The target is a ParE-like toxin domain-containing protein from Enterobacterales, and the binder is a nanobody.

Target sequence, which may be one domain of the protein: MKPVILMPGLQVPRSAPPSCQKKAKEQVRRFRRGERNYKHLHVKGKHAPGRAWMKIDIGTSWRLLSRNSGDDWELLTHERYNNELWK

Starting nanobody, the first baseline, numbered straight along the chain: QVQLQESGGGLVQAGGSLRVSCAASGRTEDIYVTAWFRQAPGKEREFLAAMRWGGRTEYGDSVRGRFTISRDYAKNSVDLQLDGLRPEDTAVYYCAATLSSSSGRRPESYSYWGQGTQVTVSS

Nobody has made or tested any of these binders; every structure and every effect on binding described here is a computed prediction.

Problem: Would changing aspartate 30 to tryptophan and leucine 99 to tyrosine together hurt how this binder sticks to the target?

Solution: Yes, it's predicted to hurt, and by a large margin. In the baseline, the binder's Asp30, in CDR1, forms a salt bridge with the target's Arg29, while Leu99, in CDR3, only grazes the target's Pro8. With both edits, the model no longer settles on a believable complex, so no new contacts can be read. Tryptophan carries no charge to offer Arg29, which probably matters, but the pair can't show how much each edit contributes. The baseline stays as it was.

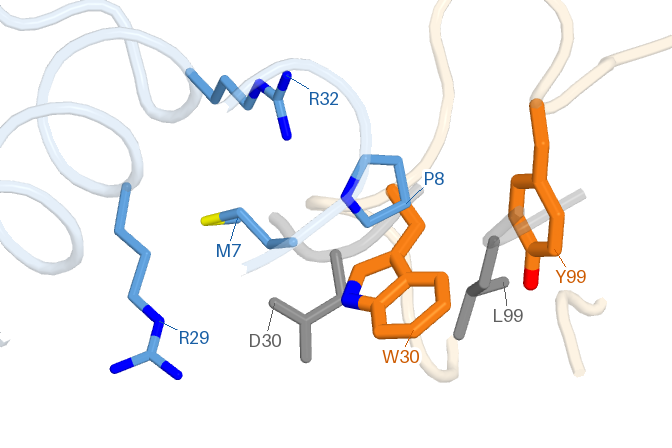
Aspartate 30 to tryptophan and leucine 99 to tyrosine, with the old side chains in gray, the new ones in orange and the target's residues, including Arg29 and Pro8, in blue. The close-ups each come from a single predicted structure, whose polar contacts are dashed; the text counts only contacts that most of the models share.

Problem: Does the pairing of isoleucine 31 to tryptophan with serine 100 to phenylalanine reduce the binder's affinity for the target?

Solution: Yes, affinity is predicted to decrease, and greatly. Both baseline residues touch the target only lightly: Ile31 in CDR1 brushes the target's Arg32, and Ser100 in CDR3 brushes its Pro8. The edited binder has no dependable modelled position on the target. Each edit brings in a large aromatic ring, and crowding is a plausible cause, though the two edits can't be told apart here. The baseline is unchanged.

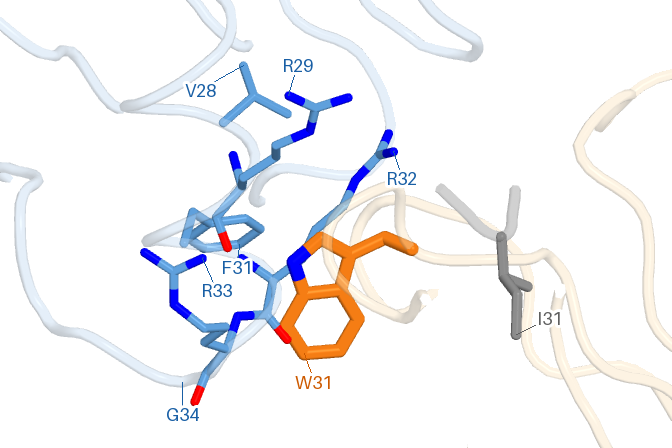
Isoleucine 31 to tryptophan, laid onto the baseline's pose, near the target's Arg29, Arg32 and Arg33.

Problem: True or false: the glycine 54 to histidine variant would outperform the baseline in binding the target.

Solution: False, it is predicted to underperform, by a clear margin. Gly54 sits in CDR2, where its backbone hydrogen-bonds to the target's Asp71. His54 rests against Asp71 instead, without that bond, and the whole binder shifts. In the new pose, the binder's Glu29 gains salt bridges with the target's Lys25 and Arg29 but gives up its backbone hydrogen bond to Arg32, and Trp53 now lies against Pro8. The added side chain probably takes up room that glycine leaves free. The baseline keeps Gly54.

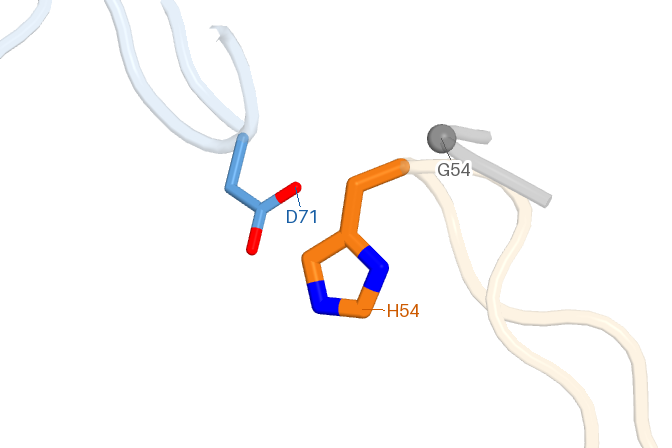
Glycine 54 to histidine beside the target's Asp71, with the old binder laid onto the new pose.

Problem: Would changing arginine 52 to leucine hurt how this binder sticks to the target?

Solution: Yes, the prediction is a large loss. Arg52, also in CDR2, lies against the target's Asp71 in the baseline. With Leu52, the modelled complex becomes too uncertain to interpret. Arginine is positively charged and Asp71 negatively charged, so a greasy, uncharged leucine is likely a poor partner at this spot. Arg52 remains in the baseline.

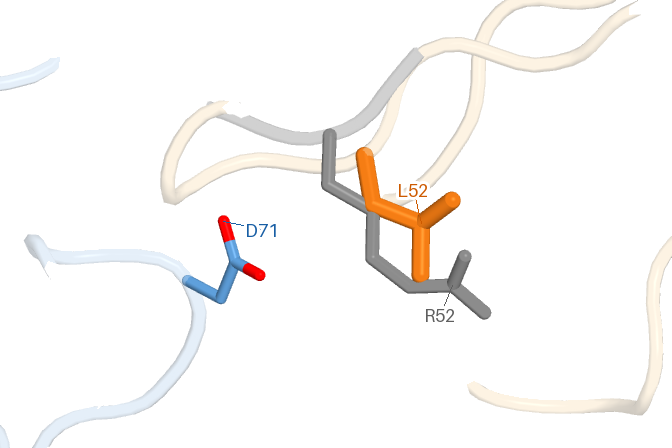
Arginine 52 to leucine, laid onto the baseline's pose, near the target's Asp71.

Problem: Does combining glycine 54 to asparagine with serine 100 to aspartate reduce the binder's affinity for the target?

Solution: Yes, affinity is expected to drop a long way. Asn54 does what His54 did: it sits against the target's Asp71 while the backbone hydrogen bond disappears. The binder moves in the same manner too, with Glu29 reaching the target's Lys25 and Arg29 and losing its backbone bond to Arg32. In CDR3, Ser100 had only a faint touch on Pro8, and Asp100 has no lasting contact at all. As with histidine, a side chain at position 54 may simply be in the way. The predicted loss is larger than for histidine alone, but how much of it belongs to Asp100 is unknown. Neither edit is kept.

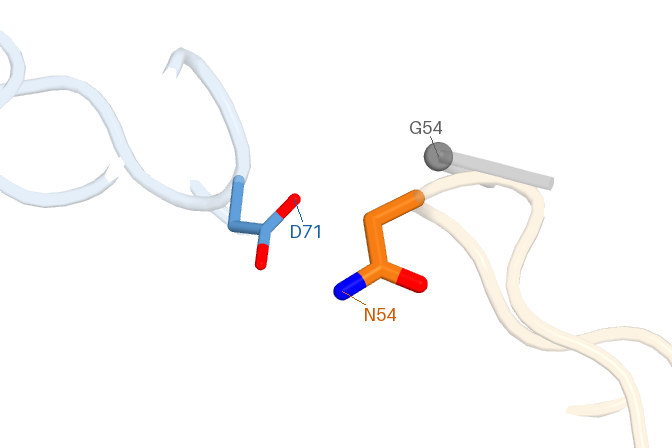
Glycine 54 to asparagine beside the target's Asp71, with the old binder laid onto the new pose.

Problem: True or false: the leucine 99 to tyrosine variant would outperform the baseline in binding the target.

Solution: False, it is predicted to fall far short. This edit appeared earlier alongside a change at position 30; here it stands alone, and it is enough to cost the model its clear view of the complex. That is striking, because Leu99 in CDR3 makes only slight contact with the target's Pro8. Tyrosine is bulkier than leucine, and this part of the loop may have little room to spare. Leu99 stays in the baseline.

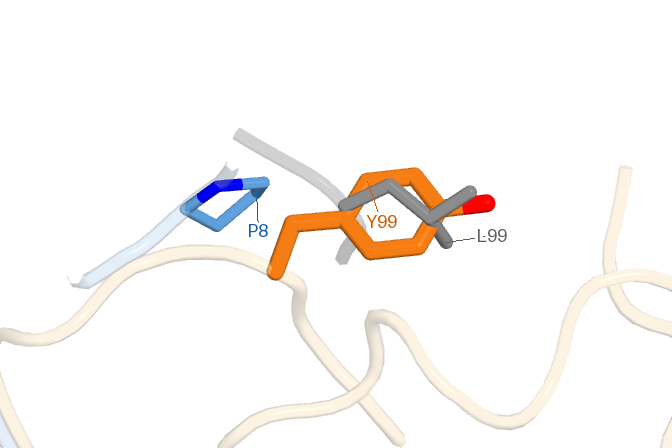
Leucine 99 to tyrosine near the target's Pro8.

Problem: Would changing arginine 27 to leucine hurt how this binder sticks to the target?

Solution: Yes, it's predicted to hurt badly. Arg27, in CDR1, sits close to the target's Arg29, and two positive charges should repel each other. Removing one might therefore look like an easy gain, yet the model can't place the Leu27 variant with any certainty. The listed contacts don't explain why; Arg27 may serve the binder in a way they don't capture. The baseline keeps its arginine.

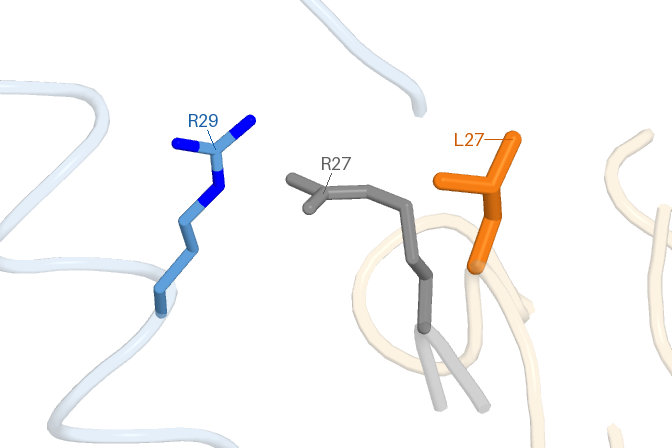
Arginine 27 to leucine near the target's Arg29.

Problem: Does making arginine 52 to lysine and glycine 54 to threonine together reduce the binder's affinity for the target?

Solution: Yes, affinity is predicted to decrease sharply. Both CDR2 residues face the target's Asp71 in the baseline, Arg52 by lying against it and Gly54 through a backbone hydrogen bond. The edited pair yields no reliable pose. Lysine keeps the positive charge, so loss of charge can't be the reason this time. Threonine adds a side chain where glycine has none, a likely source of trouble, but the pair doesn't separate the two effects. The baseline holds on to both original residues.

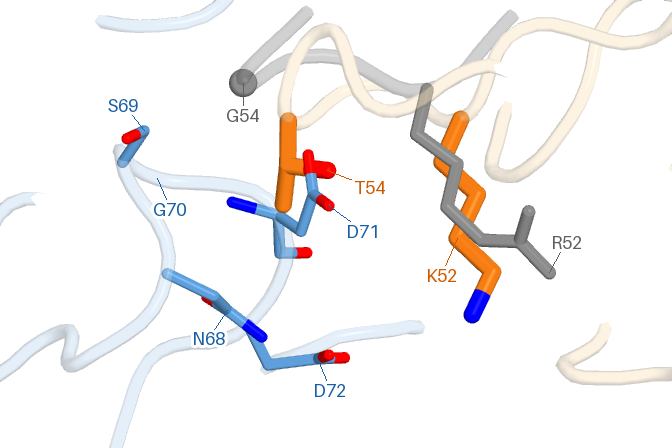
Arginine 52 to lysine and glycine 54 to threonine, laid onto the baseline's pose, near the target's Asp71 and Asp72.

Problem: True or false: the variant with arginine 27 to aspartate and glycine 54 to tyrosine would outperform the baseline in binding the target.

Solution: False, it is expected to underperform by a wide margin. Asp27 would put a negative charge near the target's Arg29, which sounds attractive on paper. Tyr54 would put a large ring where Gly54's backbone bonds to Asp71. The model finds no convincing arrangement for the combination, so whether Asp27 ever meets Arg29 is unknown. Tyrosine's bulk at position 54 is a reasonable suspect, but Arg27 also fared poorly when replaced by leucine alone. The baseline stands.

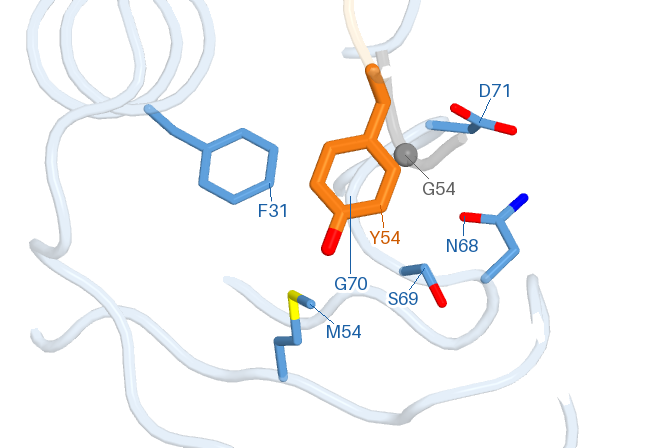
Glycine 54 to tyrosine near the target's Asp71, Gly70 and Phe31.

Problem: Would changing glutamate 29 to aspartate and glutamate 108 to serine hurt how this binder sticks to the target?

Solution: Yes, the predicted harm is large. Glu29, in CDR1, is one of the baseline's busiest residues: it lies against the target's Arg29 and Arg33, forms a salt bridge with Arg33, and hydrogen-bonds to Arg32 through its backbone. Glu108, in CDR3, has no lasting contact with the target. After the edits, the computed complex is no longer trustworthy. Aspartate keeps the negative charge but is shorter, so it may not reach its partners as well. What Ser108 adds to the loss can't be read from this pair. Both glutamates remain.

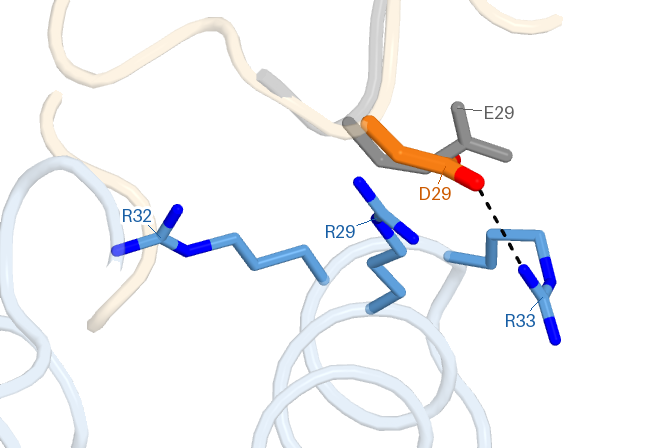
Glutamate 29 to aspartate near the target's Arg29, Arg32 and Arg33.

Problem: Does changing aspartate 30 to threonine reduce the binder's affinity for the target?

Solution: Yes, affinity is predicted to fall steeply. Tested on its own, position 30 proves sensitive. Asp30's salt bridge with the target's Arg29 needs a negative charge, and threonine, though polar, has none. That missing charge is the likeliest reason the model loses its grip on the complex, and it fits the earlier tryptophan pairing as well. Asp30 stays in the baseline.

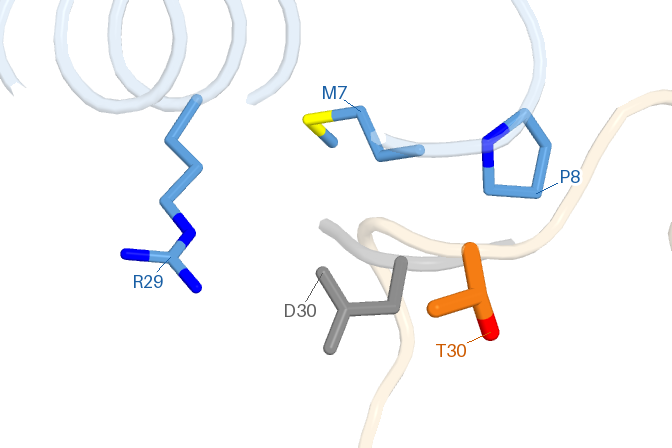
Aspartate 30 to threonine near the target's Arg29, Met7 and Pro8.

Problem: True or false: the glutamate 29 to aspartate variant would outperform the baseline in binding the target.

Solution: False, it is predicted to do much worse. Without the change at position 108, the result is again a large loss and an unclear pose, so the shortening of this one side chain is enough to do the damage. The charge is unchanged, which suggests that length matters here: Glu29 has to serve a cluster of target arginines, Arg29, Arg32 and Arg33. The baseline keeps Glu29.

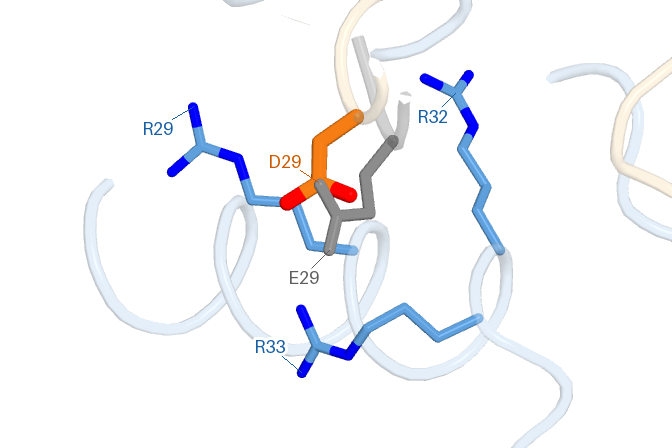
Glutamate 29 to aspartate, made alone, near the target's Arg29, Arg32 and Arg33.

Problem: Would changing arginine 56 to glycine and leucine 99 to isoleucine hurt how this binder sticks to the target?

Solution: No, it should help, by a clear margin in the predictions. Arg56, in CDR2, forms a salt bridge with the target's Asp71; Gly56 gives that up but hydrogen-bonds to the same residue through its backbone. In CDR3, Ile99 grazes Pro8 just as Leu99 did. Elsewhere, the backbone of Ile31 gains a hydrogen bond to the target's Arg32. Trading a salt bridge for a backbone bond isn't an obvious gain, and the contacts don't settle why it pays, or which edit deserves the credit. Both edits carry forward, and this candidate becomes the baseline.

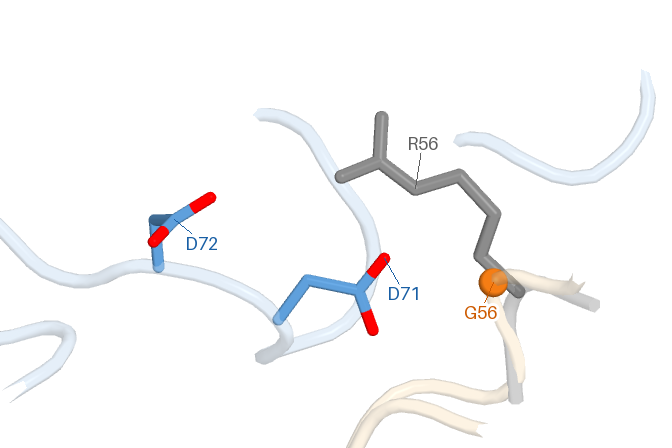
Arginine 56 to glycine near the target's Asp71 and Asp72.

Problem: Does changing isoleucine 31 to valine reduce the binder's affinity for the target?

Solution: No, affinity is predicted to hold steady. In the new baseline, the backbone of Ile31 hydrogen-bonds to the target's Arg32. Val31 loses that bond and keeps only a light touch, yet the prediction hardly moves. Valine is much like isoleucine, only slightly smaller, which may be why so little changes. With no gain to bank, the baseline keeps Ile31, along with Gly56 and Ile99.

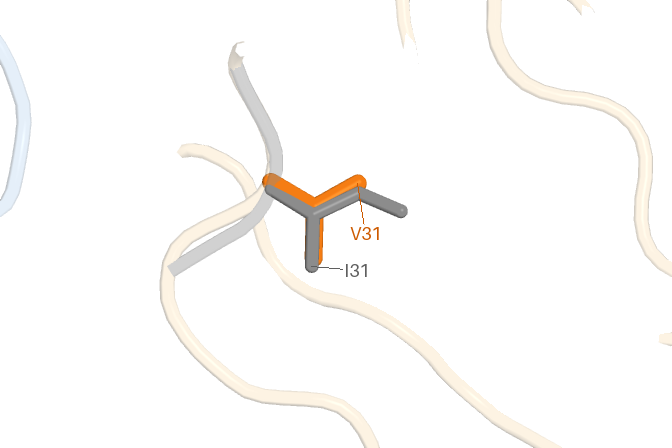
Isoleucine 31 to valine, with no target residue close enough to be drawn.

Problem: True or false: the variant with tryptophan 53 to glutamate and serine 101 to leucine would outperform the baseline in binding the target.

Solution: False, it is predicted to underperform heavily. Trp53, in CDR2, lies against the target's Arg32, and Ser101, in CDR3, lightly touches Ile5 and Pro8. The edited binder has no pose worth reading. Glutamate's negative charge might be expected to please Arg32, but it lacks tryptophan's broad aromatic surface, and that may be the greater loss. Leu101 may share the blame, since the edits came together. The baseline is unchanged.

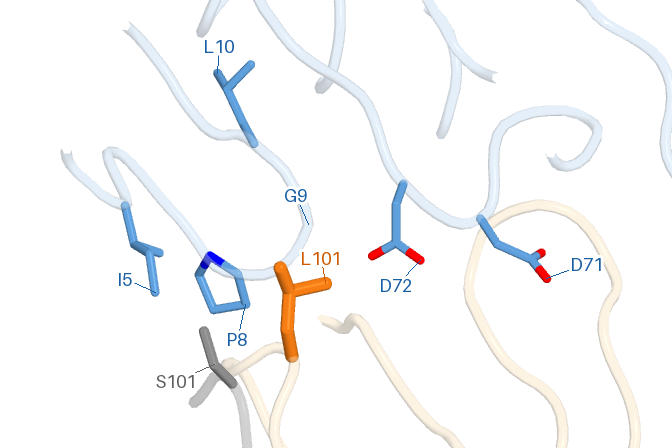
Serine 101 to leucine, laid onto the baseline's pose, near the target's Ile5, Pro8 and Gly9.

Problem: Would changing isoleucine 31 to threonine hurt how this binder sticks to the target?

Solution: No, it should actually help, and the predicted gain is clear. Thr31 keeps the backbone hydrogen bond to the target's Arg32 that Ile31 had. Nearby in the model, the side chain of Ser101 gains a hydrogen bond to the backbone of the target's Gly9. Threonine is polar where isoleucine is greasy, which may suit this arginine-rich edge, though the contacts don't show how the edit leads to the new bond at Ser101. Thr31 is carried forward and joins Gly56 and Ile99 in the baseline.

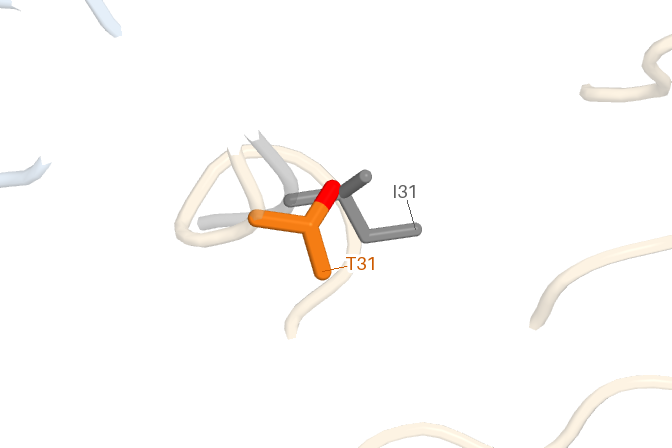
Isoleucine 31 to threonine, with no target residue close enough to be drawn.

This is the best design overall, differing from the starting nanobody by threonine 31, glycine 56 and isoleucine 99: QVQLQESGGGLVQAGGSLRVSCAASGRTEDTYVTAWFRQAPGKEREFLAAMRWGGGTEYGDSVRGRFTISRDYAKNSVDLQLDGLRPEDTAVYYCAATISSSSGRRPESYSYWGQGTQVTVSS

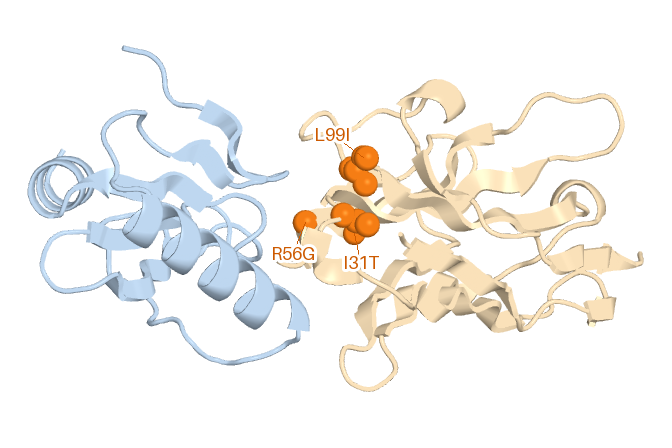
The whole final complex, with the target in pale blue, the binder in pale orange and the three changed side chains as orange spheres.

What does this target want from a binder? The predictions favor two anchors. The first is negative charge from CDR1 against the target's arginines: a glutamate at 29, where the shorter aspartate fails, and an aspartate at 30, where uncharged threonine fails. Trp53 adds a broad aromatic surface against Arg32, though its only replacement was tested alongside another edit.

The second anchor is the target's Asp71. It favors arginine at 52 and a slim, glycine-rich turn at 54 to 56, whose backbone can bond to it. Every side chain tried at 54 came with a predicted loss, though only histidine was tested alone. Glycine at 56 appears in the better design, but its own share is unproven.

Position 31 favors something modest in size, with threonine ahead of isoleucine and valine. In CDR3, avoid tyrosine at 99, and treat bulk at 100 or 101 with caution, since neither was tested alone. Leave Arg27 in place, even though the contacts don't say why. Tyr32 and Tyr73 also touch the target in the final model, but no edit tested them.